Side-chain swaps in a nanobody against ribosomal protein eL14

Target, large ribosomal subunit protein eL14: MAIIEVGRICVKLSGREAGSKCVIVDIIDNNFVLVTGPKSISGVKRRRVNISHLEPTDKTVEIGKGASDQEVEAKLKEQGLVDFMKEKVKVKIPVI

Starting nanobody, numbered sequentially along the chain: QVQLQESGGGLVQPGGSLRLSCAASGFTISSSNMYWVRQAPEKGLEWVSVIFSHGGEIYYADSVKGRFTVSRDNAKNTLYLQMNSLKPEDAAQYYCAKINTLSPHELELVRGQGTQVTVSS

Folding the sequences together gives this model.
Amino acid sequence: MAIIEVGRICVKLSGREAGSKCVIVDIIDNNFVLVTGPKSISGVKRRRVNISHLEPTDKTVEIGKGASDQEVEAKLKEQGLVDFMKEKVKVKIPVI
Amino acid sequence: QVQLQESGGGLVQPGGSLRLSCAASGFTISSSNMYWVRQAPEKGLEWVSVIFSHGGEIYYADSVKGRFTVSRDNAKNTLYLQMNSLKPEDAAQYYCAKINTLSPHELELVRGQGTQVTVSS
Repeated sequence: MAIIEVGRICVKLSGREAGSKCVIVDIIDNNFVLVTGPKSISGVKRRRVNISHLEPTDKTVEIGKGASDQEVEAKLKEQGLVDFMKEKVKVKIPVI
Repeated sequence: QVQLQESGGGLVQPGGSLRLSCAASGFTISSSNMYWVRQAPEKGLEWVSVIFSHGGEIYYADSVKGRFTVSRDNAKNTLYLQMNSLKPEDAAQYYCAKINTLSPHELELVRGQGTQVTVSS
């Protein structure tokens, strides 16, 4: 019952893309996943991301391991998730 | 009301160990994704590790992998960070944290006051 899986939609917590949503398309190792928005949808480029920088959502996309950006986009459209992916999330970090 | 209280920081020599504790109240830690984050003076906030809620999957930043271990004691509602082989680069204020969903468009990191870890010879 793993929450980190292919197809999981996550919110990025850090970096330039903080608050943007992405889809896990591959599990690289114990700490890294390959994600994509795709860039055309949420602005997140296909890249490796450390899992500790992600907050998973309860939503998934029905894709296979290694799915292309085009395949991810098509499935997002089919499942009615494009607007969800485009909605930015404000991530409030208390000033330290 | 959600509260987190970190403890266990201190001064340690390089190569030493410390165990941090994070006592939680106002929520059940096993039903939240729990993070350890740290802040050093010359750096921004660094995300150190996460333990996800149900299932308890644990993931680490590259900088601490193999040296740090997260665990939780659900009966005591307490999160732990065992830090081994400490380096000067690990010196920081350490916070445990959870993410609160304020709205569909807003997340908030909730943290305690932190506990200071100092690594010096």

None of these nanobodies was made or assayed, and all structures and outcomes are predictions.

Mutant 1. Y35->D/H105->M, in CDR1 and CDR3, came out far behind the starting template in the prediction. Y35 had rested against target L13 and hydrogen-bonded to target E55 and the L54 backbone, while H105 had met target E87 and the K90 backbone. The mutant could not be placed reliably. Repulsion between aspartate and target E55 was a plausible cause, although the swaps were not separated.

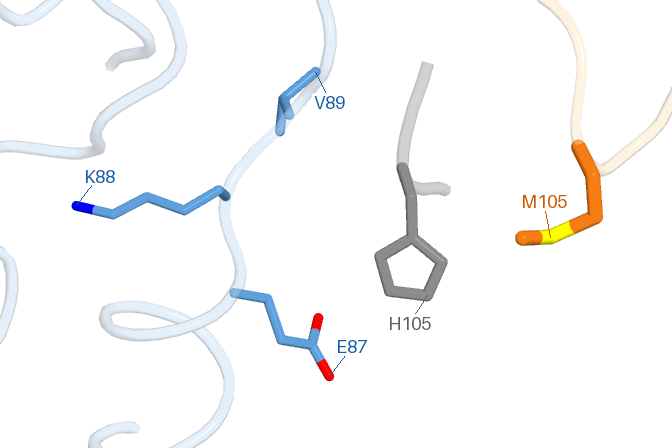
H105->M overlaid on the template's pose near target E87, K88 and V89, with the old side chain gray, the new one orange and target residues blue. In every panel, a dashed line is a polar contact in that particular model; the text goes by what most predictions agree on, which may be fewer bonds.

Mutant 2. For H54->Y/L109->F, in CDR2 and CDR3, the predicted effect was negative. Y54 kept target M1 and also reached I3. F109 retained leucine's contact with target I93 and its backbone bond to K92, adding L13, V91 and P94. Binder L107, however, lost target V11, so the larger ring may have displaced its neighbor.

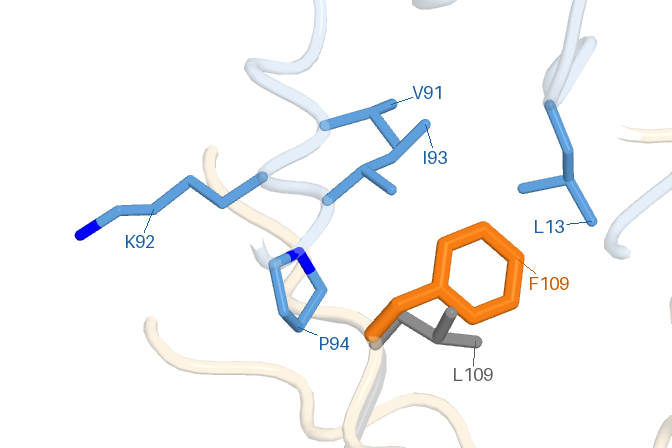
L109->F among target L13, V91, K92, I93 and P94.

Mutant 3. With L107->D/L109->G in CDR3, the modelled interface deteriorated sharply. The leucines had covered target V11, V89 and I93 while their backbones paired with the target strand at K90 and K92. No dependable pose emerged. A charge on this hydrophobic surface and a flexible glycine probably undermined that pairing.

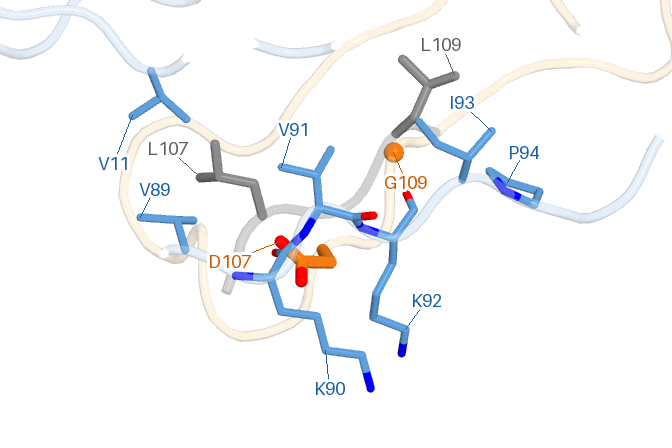
L107->D/L109->G overlaid on the template's pose beside target V11 and V89 through P94.

Mutant 4. N33->H/I58->K, in CDR1 and CDR2, was superior by the score and became the template. Position 33 traded a hydrogen bond to target E55 for contact with target P56, and binder I99 gained target L13. A flat ring may have suited the proline surface. K58 had no persistent partner, but an indirect contribution could not be excluded.

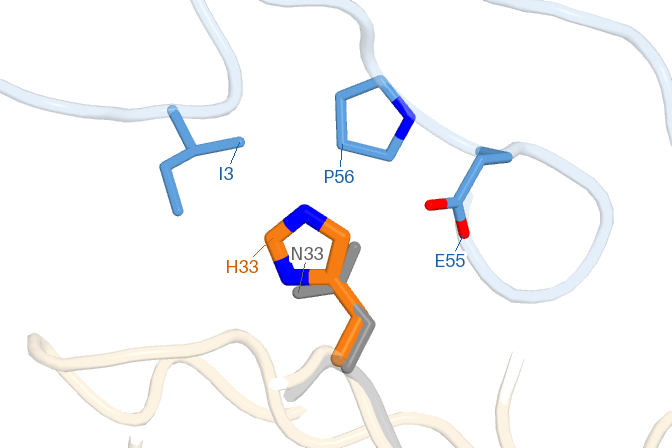
N33->H beside target I3, E55 and P56.

Mutant 5. Y35->R/P104->Y, in CDR1 and CDR3, came out ahead in the prediction, and both swaps were carried forward. R35 gave up target L13 but formed a salt bridge with target E55 and hydrogen bonds to the S52 and L54 backbones, chemistry well suited to arginine. Y104 lay against target E87, whereas proline had only grazed V89. Either swap could have supplied the gain.

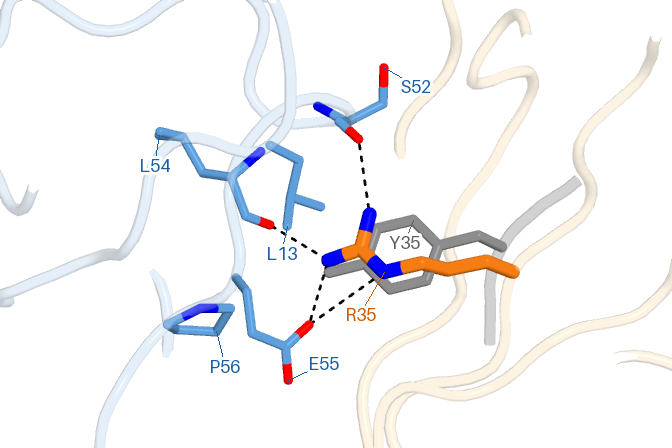
Y35->R with target L13, S52, L54 and E55.

Mutant 6. The predicted effect of R35->Y/G55->R, in CDR1 and CDR2, was strongly negative. Y35 recovered target L13 but replaced the E55 salt bridge with a hydrogen bond, and R55 merely brushed target M1 and A2. Binder Y59 lost target S52, and binder I99 lost target L13. The cost could have come from the missing salt bridge or from removing a glycine that helped CDR2 turn.

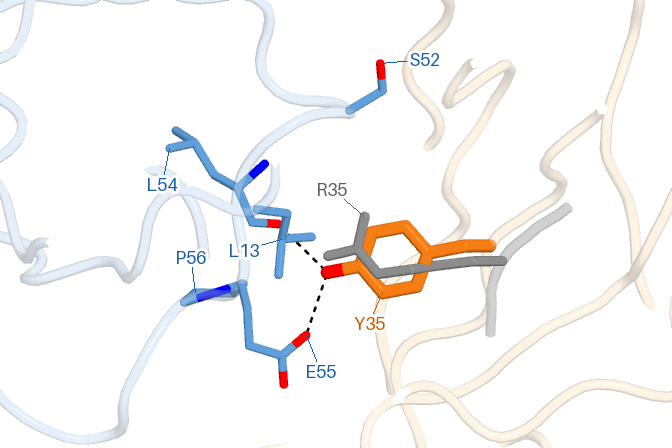
R35->Y with target L13, S52, L54 and E55.

Mutant 7. I99->N/Y104->P in CDR3 finished about level with the template in the prediction and was not kept. N99 gave up isoleucine's contact with target L13 and gained a hydrogen bond to target E55. P104 only skimmed target K21, E87 and V89, and binder H105 lost its hydrogen bond to target E87. A gain at one site may have offset a loss at the other.

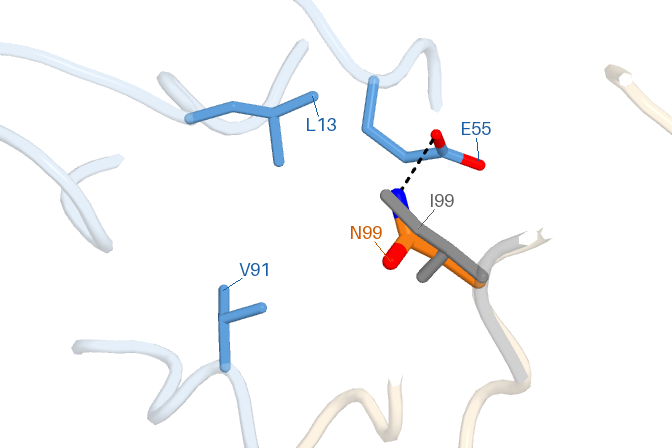
I99->N near target L13, E55 and V91.

Mutant 8. H33->Y/F52->Y, in CDR1 and CDR2, was inferior by the score. Y33 added target I3 to its P56 contact. F52 had sat among target I3, I4, I51 and P56, and Y52 no longer reached I51. The hydroxyl may have fitted this nonpolar patch poorly, or the enlarged side chains may have crowded each other.

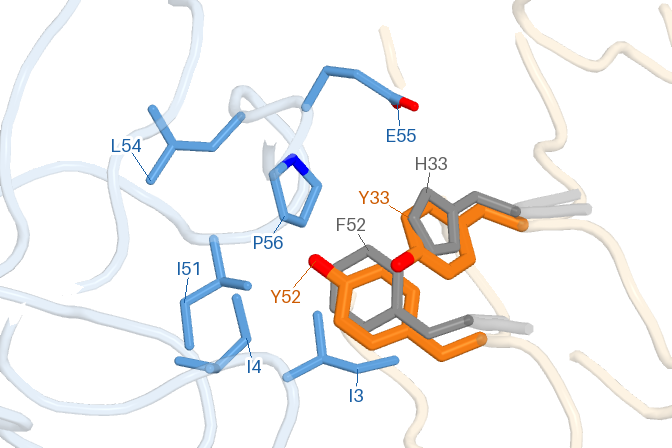
H33->Y/F52->Y against target I3, I4, I51 and P56.

Mutant 9. Y59->L/Y104->H, in CDR2 and CDR3, made the modelled interface deteriorate greatly. Y59 had spanned target I4, N30, I51 and S52, but leucine reached only I51. Nearby binder residues Y60, D62 and K65 lost target N50, F32 and N31, respectively. Since H104 still engaged target E87, now by a hydrogen bond, the losses around position 59 seemed the likelier cause.

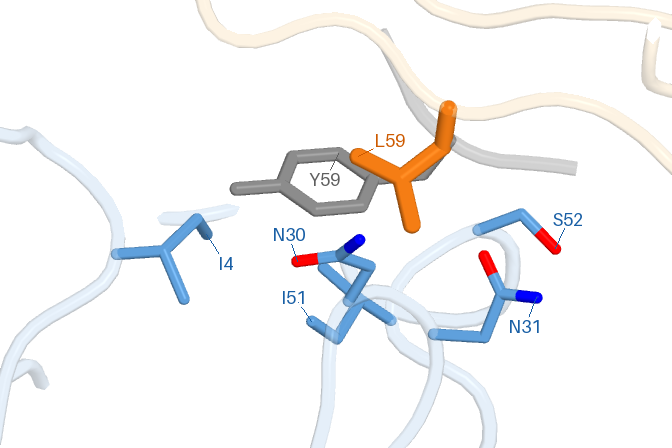
Y59->L with target I4, N30, I51 and S52.

Mutant 10. E57->D/E108->D, in CDR2 and CDR3, had a roughly neutral predicted effect, and the template stayed. E57 had made only glancing contact with target A2 and I3, as had E108 with target K92. The shorter aspartates found no regular partners, and binder L109 lost its backbone bond to target K92. Neither glutamate's reach appeared to matter much.

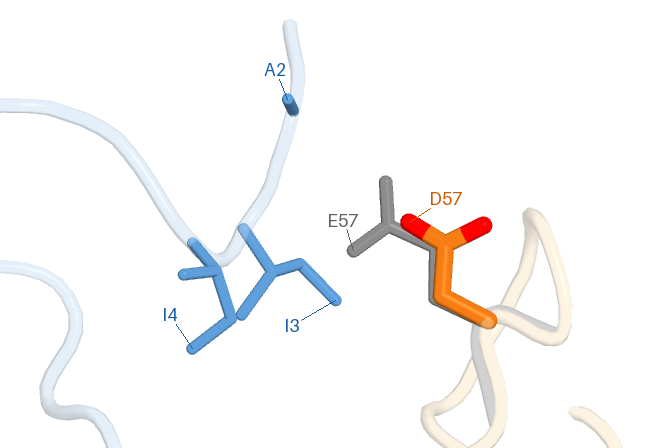
E57->D near target A2, I3 and I4.

Mutant 11. The prediction put H33->W/F52->M, in CDR1 and CDR2, behind the template. W33 touched target I4 as well as P56, while M52 kept target I3 and I4 but lost I51 and P56. Binder Y59 also came off target I4. Methionine seemed to fill the patch less well than phenylalanine, and tryptophan may have intruded on its neighbors.

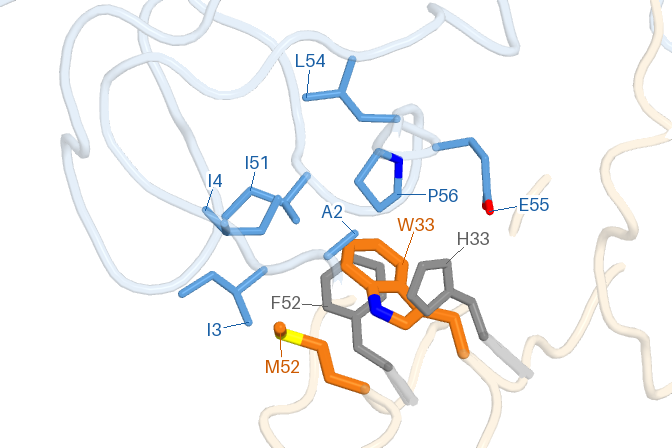
H33->W/F52->M against target I3, I4, I51 and P56.

Mutant 12. With S53->R/L109->F, in CDR2 and CDR3, the modelled interface deteriorated. Serine had scarcely reached target I3, whereas R53 formed a salt bridge with target D58, and F109 added target P94. In the binder framework, Q39 lost target I96 and R111 lost its bond to the target V95 backbone. As in mutant 2, F109 coincided with losses nearby, suggesting excess bulk without isolating it.

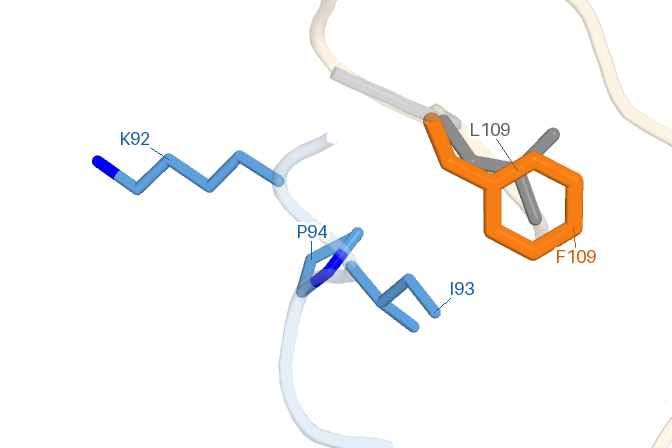
L109->F beside target K92, I93 and P94.

Mutant 13. V50->A/Y59->N in CDR2 proved inferior by the score. Alanine lost valine's contact with target S52. N59 touched target N31, I51 and S52 and hydrogen-bonded to the S52 backbone, but left I4 and N30. The new polar bond apparently could not replace the surface covered by the larger side chains.

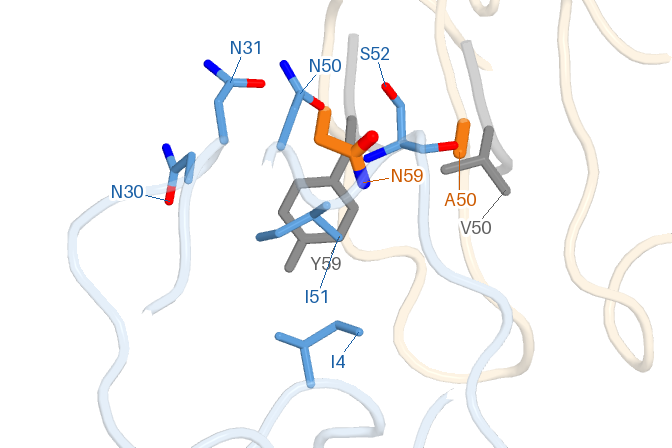
V50->A/Y59->N with target I4, N30, N31, I51 and S52.

Mutant 14. F52->P/I99->M, in CDR2 and CDR3, had a large negative predicted effect. P52 held none of phenylalanine's contacts with target I3, I4, I51 and P56, and may also have distorted CDR2. M99 met target L13 and E55 just as isoleucine had, which pointed toward position 52 as the main problem.

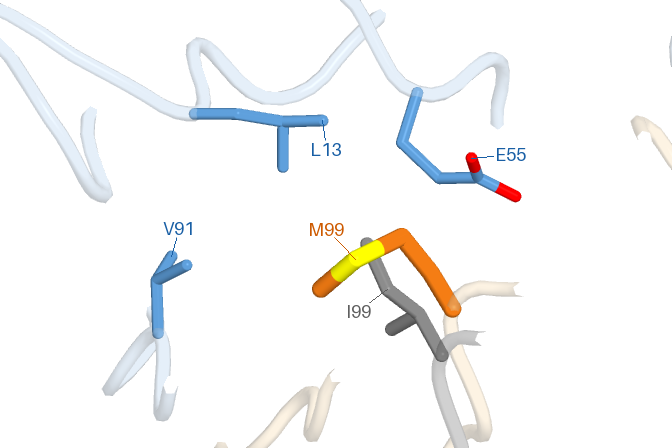
I99->M near target L13, E55 and V91.

Mutant 15. With R35->Y/I99->N, in CDR1 and CDR3, the modelled interface improved, and this mutant became the template. Y35 covered target L13 and hydrogen-bonded to target E55 and the L54 backbone, while N99 left L13 and bonded to E55. Binder V2 and L4 replaced Q39 against target I96. Neither swap had brought a gain with its partner in mutant 6 or 7, so they may have been complementary: tyrosine supplied the nonpolar contact that asparagine gave up, and asparagine helped offset the lost salt bridge.

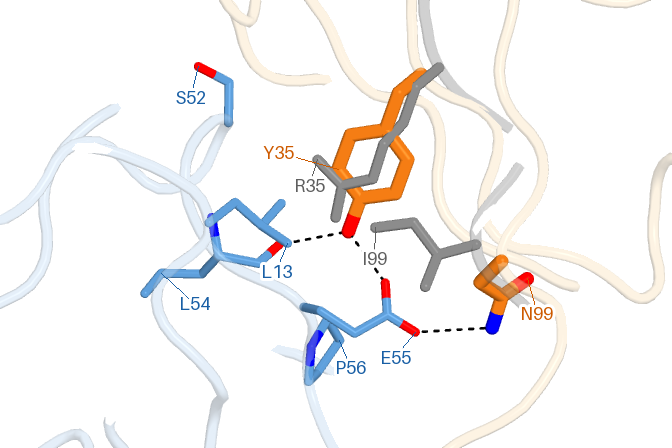
R35->Y/I99->N around target L13, L54 and E55.

Mutant 16. F52->V/Y104->E, in CDR2 and CDR3, fell far behind in the prediction. In the template, F52 had covered target I4, I51 and P56, and Y104 had hydrogen-bonded to target E87. The mutant's placement was too uncertain to assign contacts. Valine was probably too short for the patch, and glutamate may have repelled target E87.

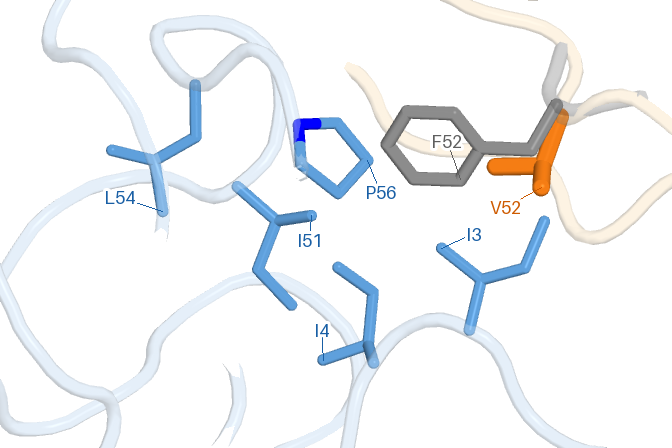
F52->V overlaid on the template's pose among target I3, I4, I51 and P56.

Mutant 17. N99->I/L107->I in CDR3 was far inferior by the score. I99 still touched target E55 but lost the hydrogen bond. I107 kept its backbone pairing with target K90 and K92, while its side chain moved from target V11 and E55 to V89 and V91. The missing polar bond, isoleucine's branching near the backbone, or both could have been responsible.

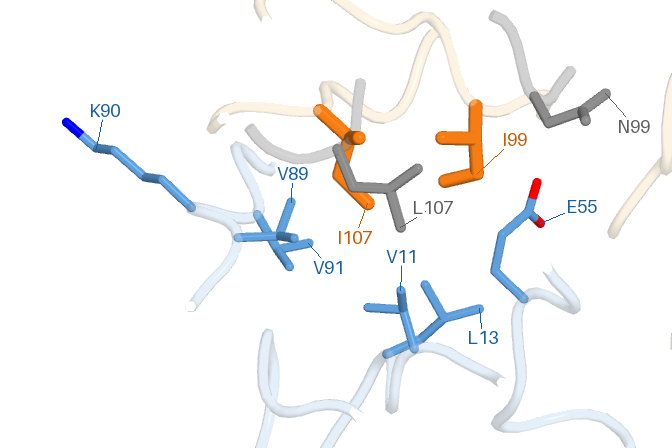
N99->I/L107->I with target V11, E55, V89 and V91.

Mutant 18. Under F52->G/Y104->P, in CDR2 and CDR3, the modelled interface deteriorated severely. G52 left target I4, I51 and P56 and only grazed M1. P104 lost the hydrogen bond to target E87, and binder Y59 and A61 lost target S52. Proline at 104 had been tolerated in mutant 7, on another template, so removing the phenyl ring was the likelier cause.

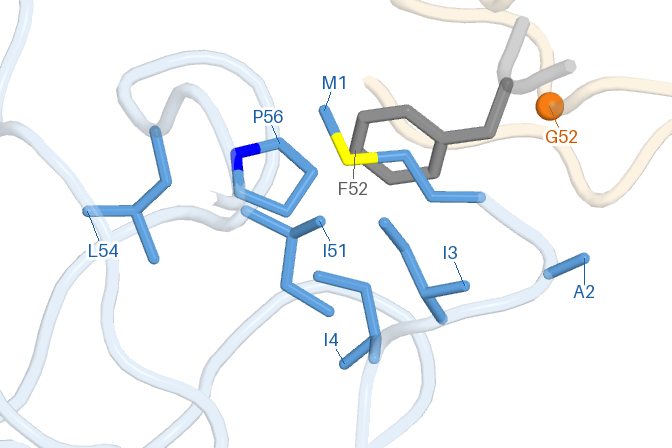
F52->G with target M1, I4, I51 and P56.

The best design was mutant 15, which carried N33->H/I58->K/I99->N/P104->Y relative to the start and came out far ahead of it, with a confidently predicted interface.

Final nanobody: QVQLQESGGGLVQPGGSLRLSCAASGFTISSSHMYWVRQAPEKGLEWVSVIFSHGGEKYYADSVKGRFTVSRDNAKNTLYLQMNSLKPEDAAQYYCAKNNTLSYHELELVRGQGTQVTVSS

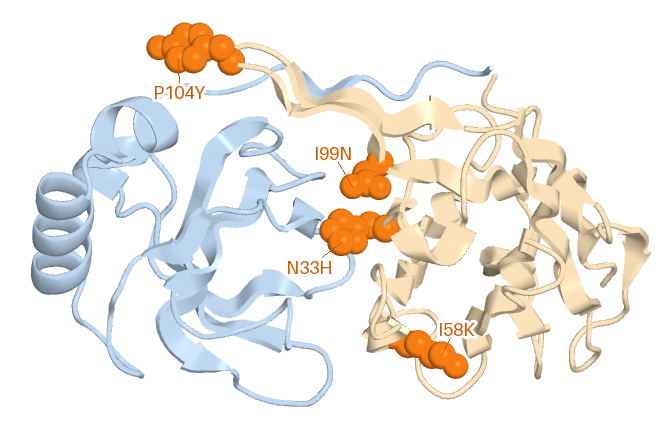
The whole final complex, with the target pale blue, the binder pale orange and the side chains that differ from the start as orange spheres.

Because swaps always came in pairs, the preferences at single positions remained inferences. In CDR2, the predictions favored aromatic cover: F52 on target I4, I51 and P56, and Y59 across target I4, N30, I51 and S52. Every mutant that replaced either fell behind. Beside them, the modest ring of binder H33 suited target P56. Around target L13 and E55, the predictions favored nonpolar contact combined with hydrogen-bond donors, best supplied by binder Y35 with N99, with R35 and I99 as a lesser alternative.

Further along CDR3, they favored Y104 against target E87 and backbone pairing of binder H105, L107 and L109 with target K90 and K92, with leucine kept at 107 and 109. They argued against acidic residues at binder positions 35, 104 and 107, larger rings at 33, isoleucine at 107, and glycine or phenylalanine at 109. Extra contacts, even a salt bridge, often failed to help when established ones were lost.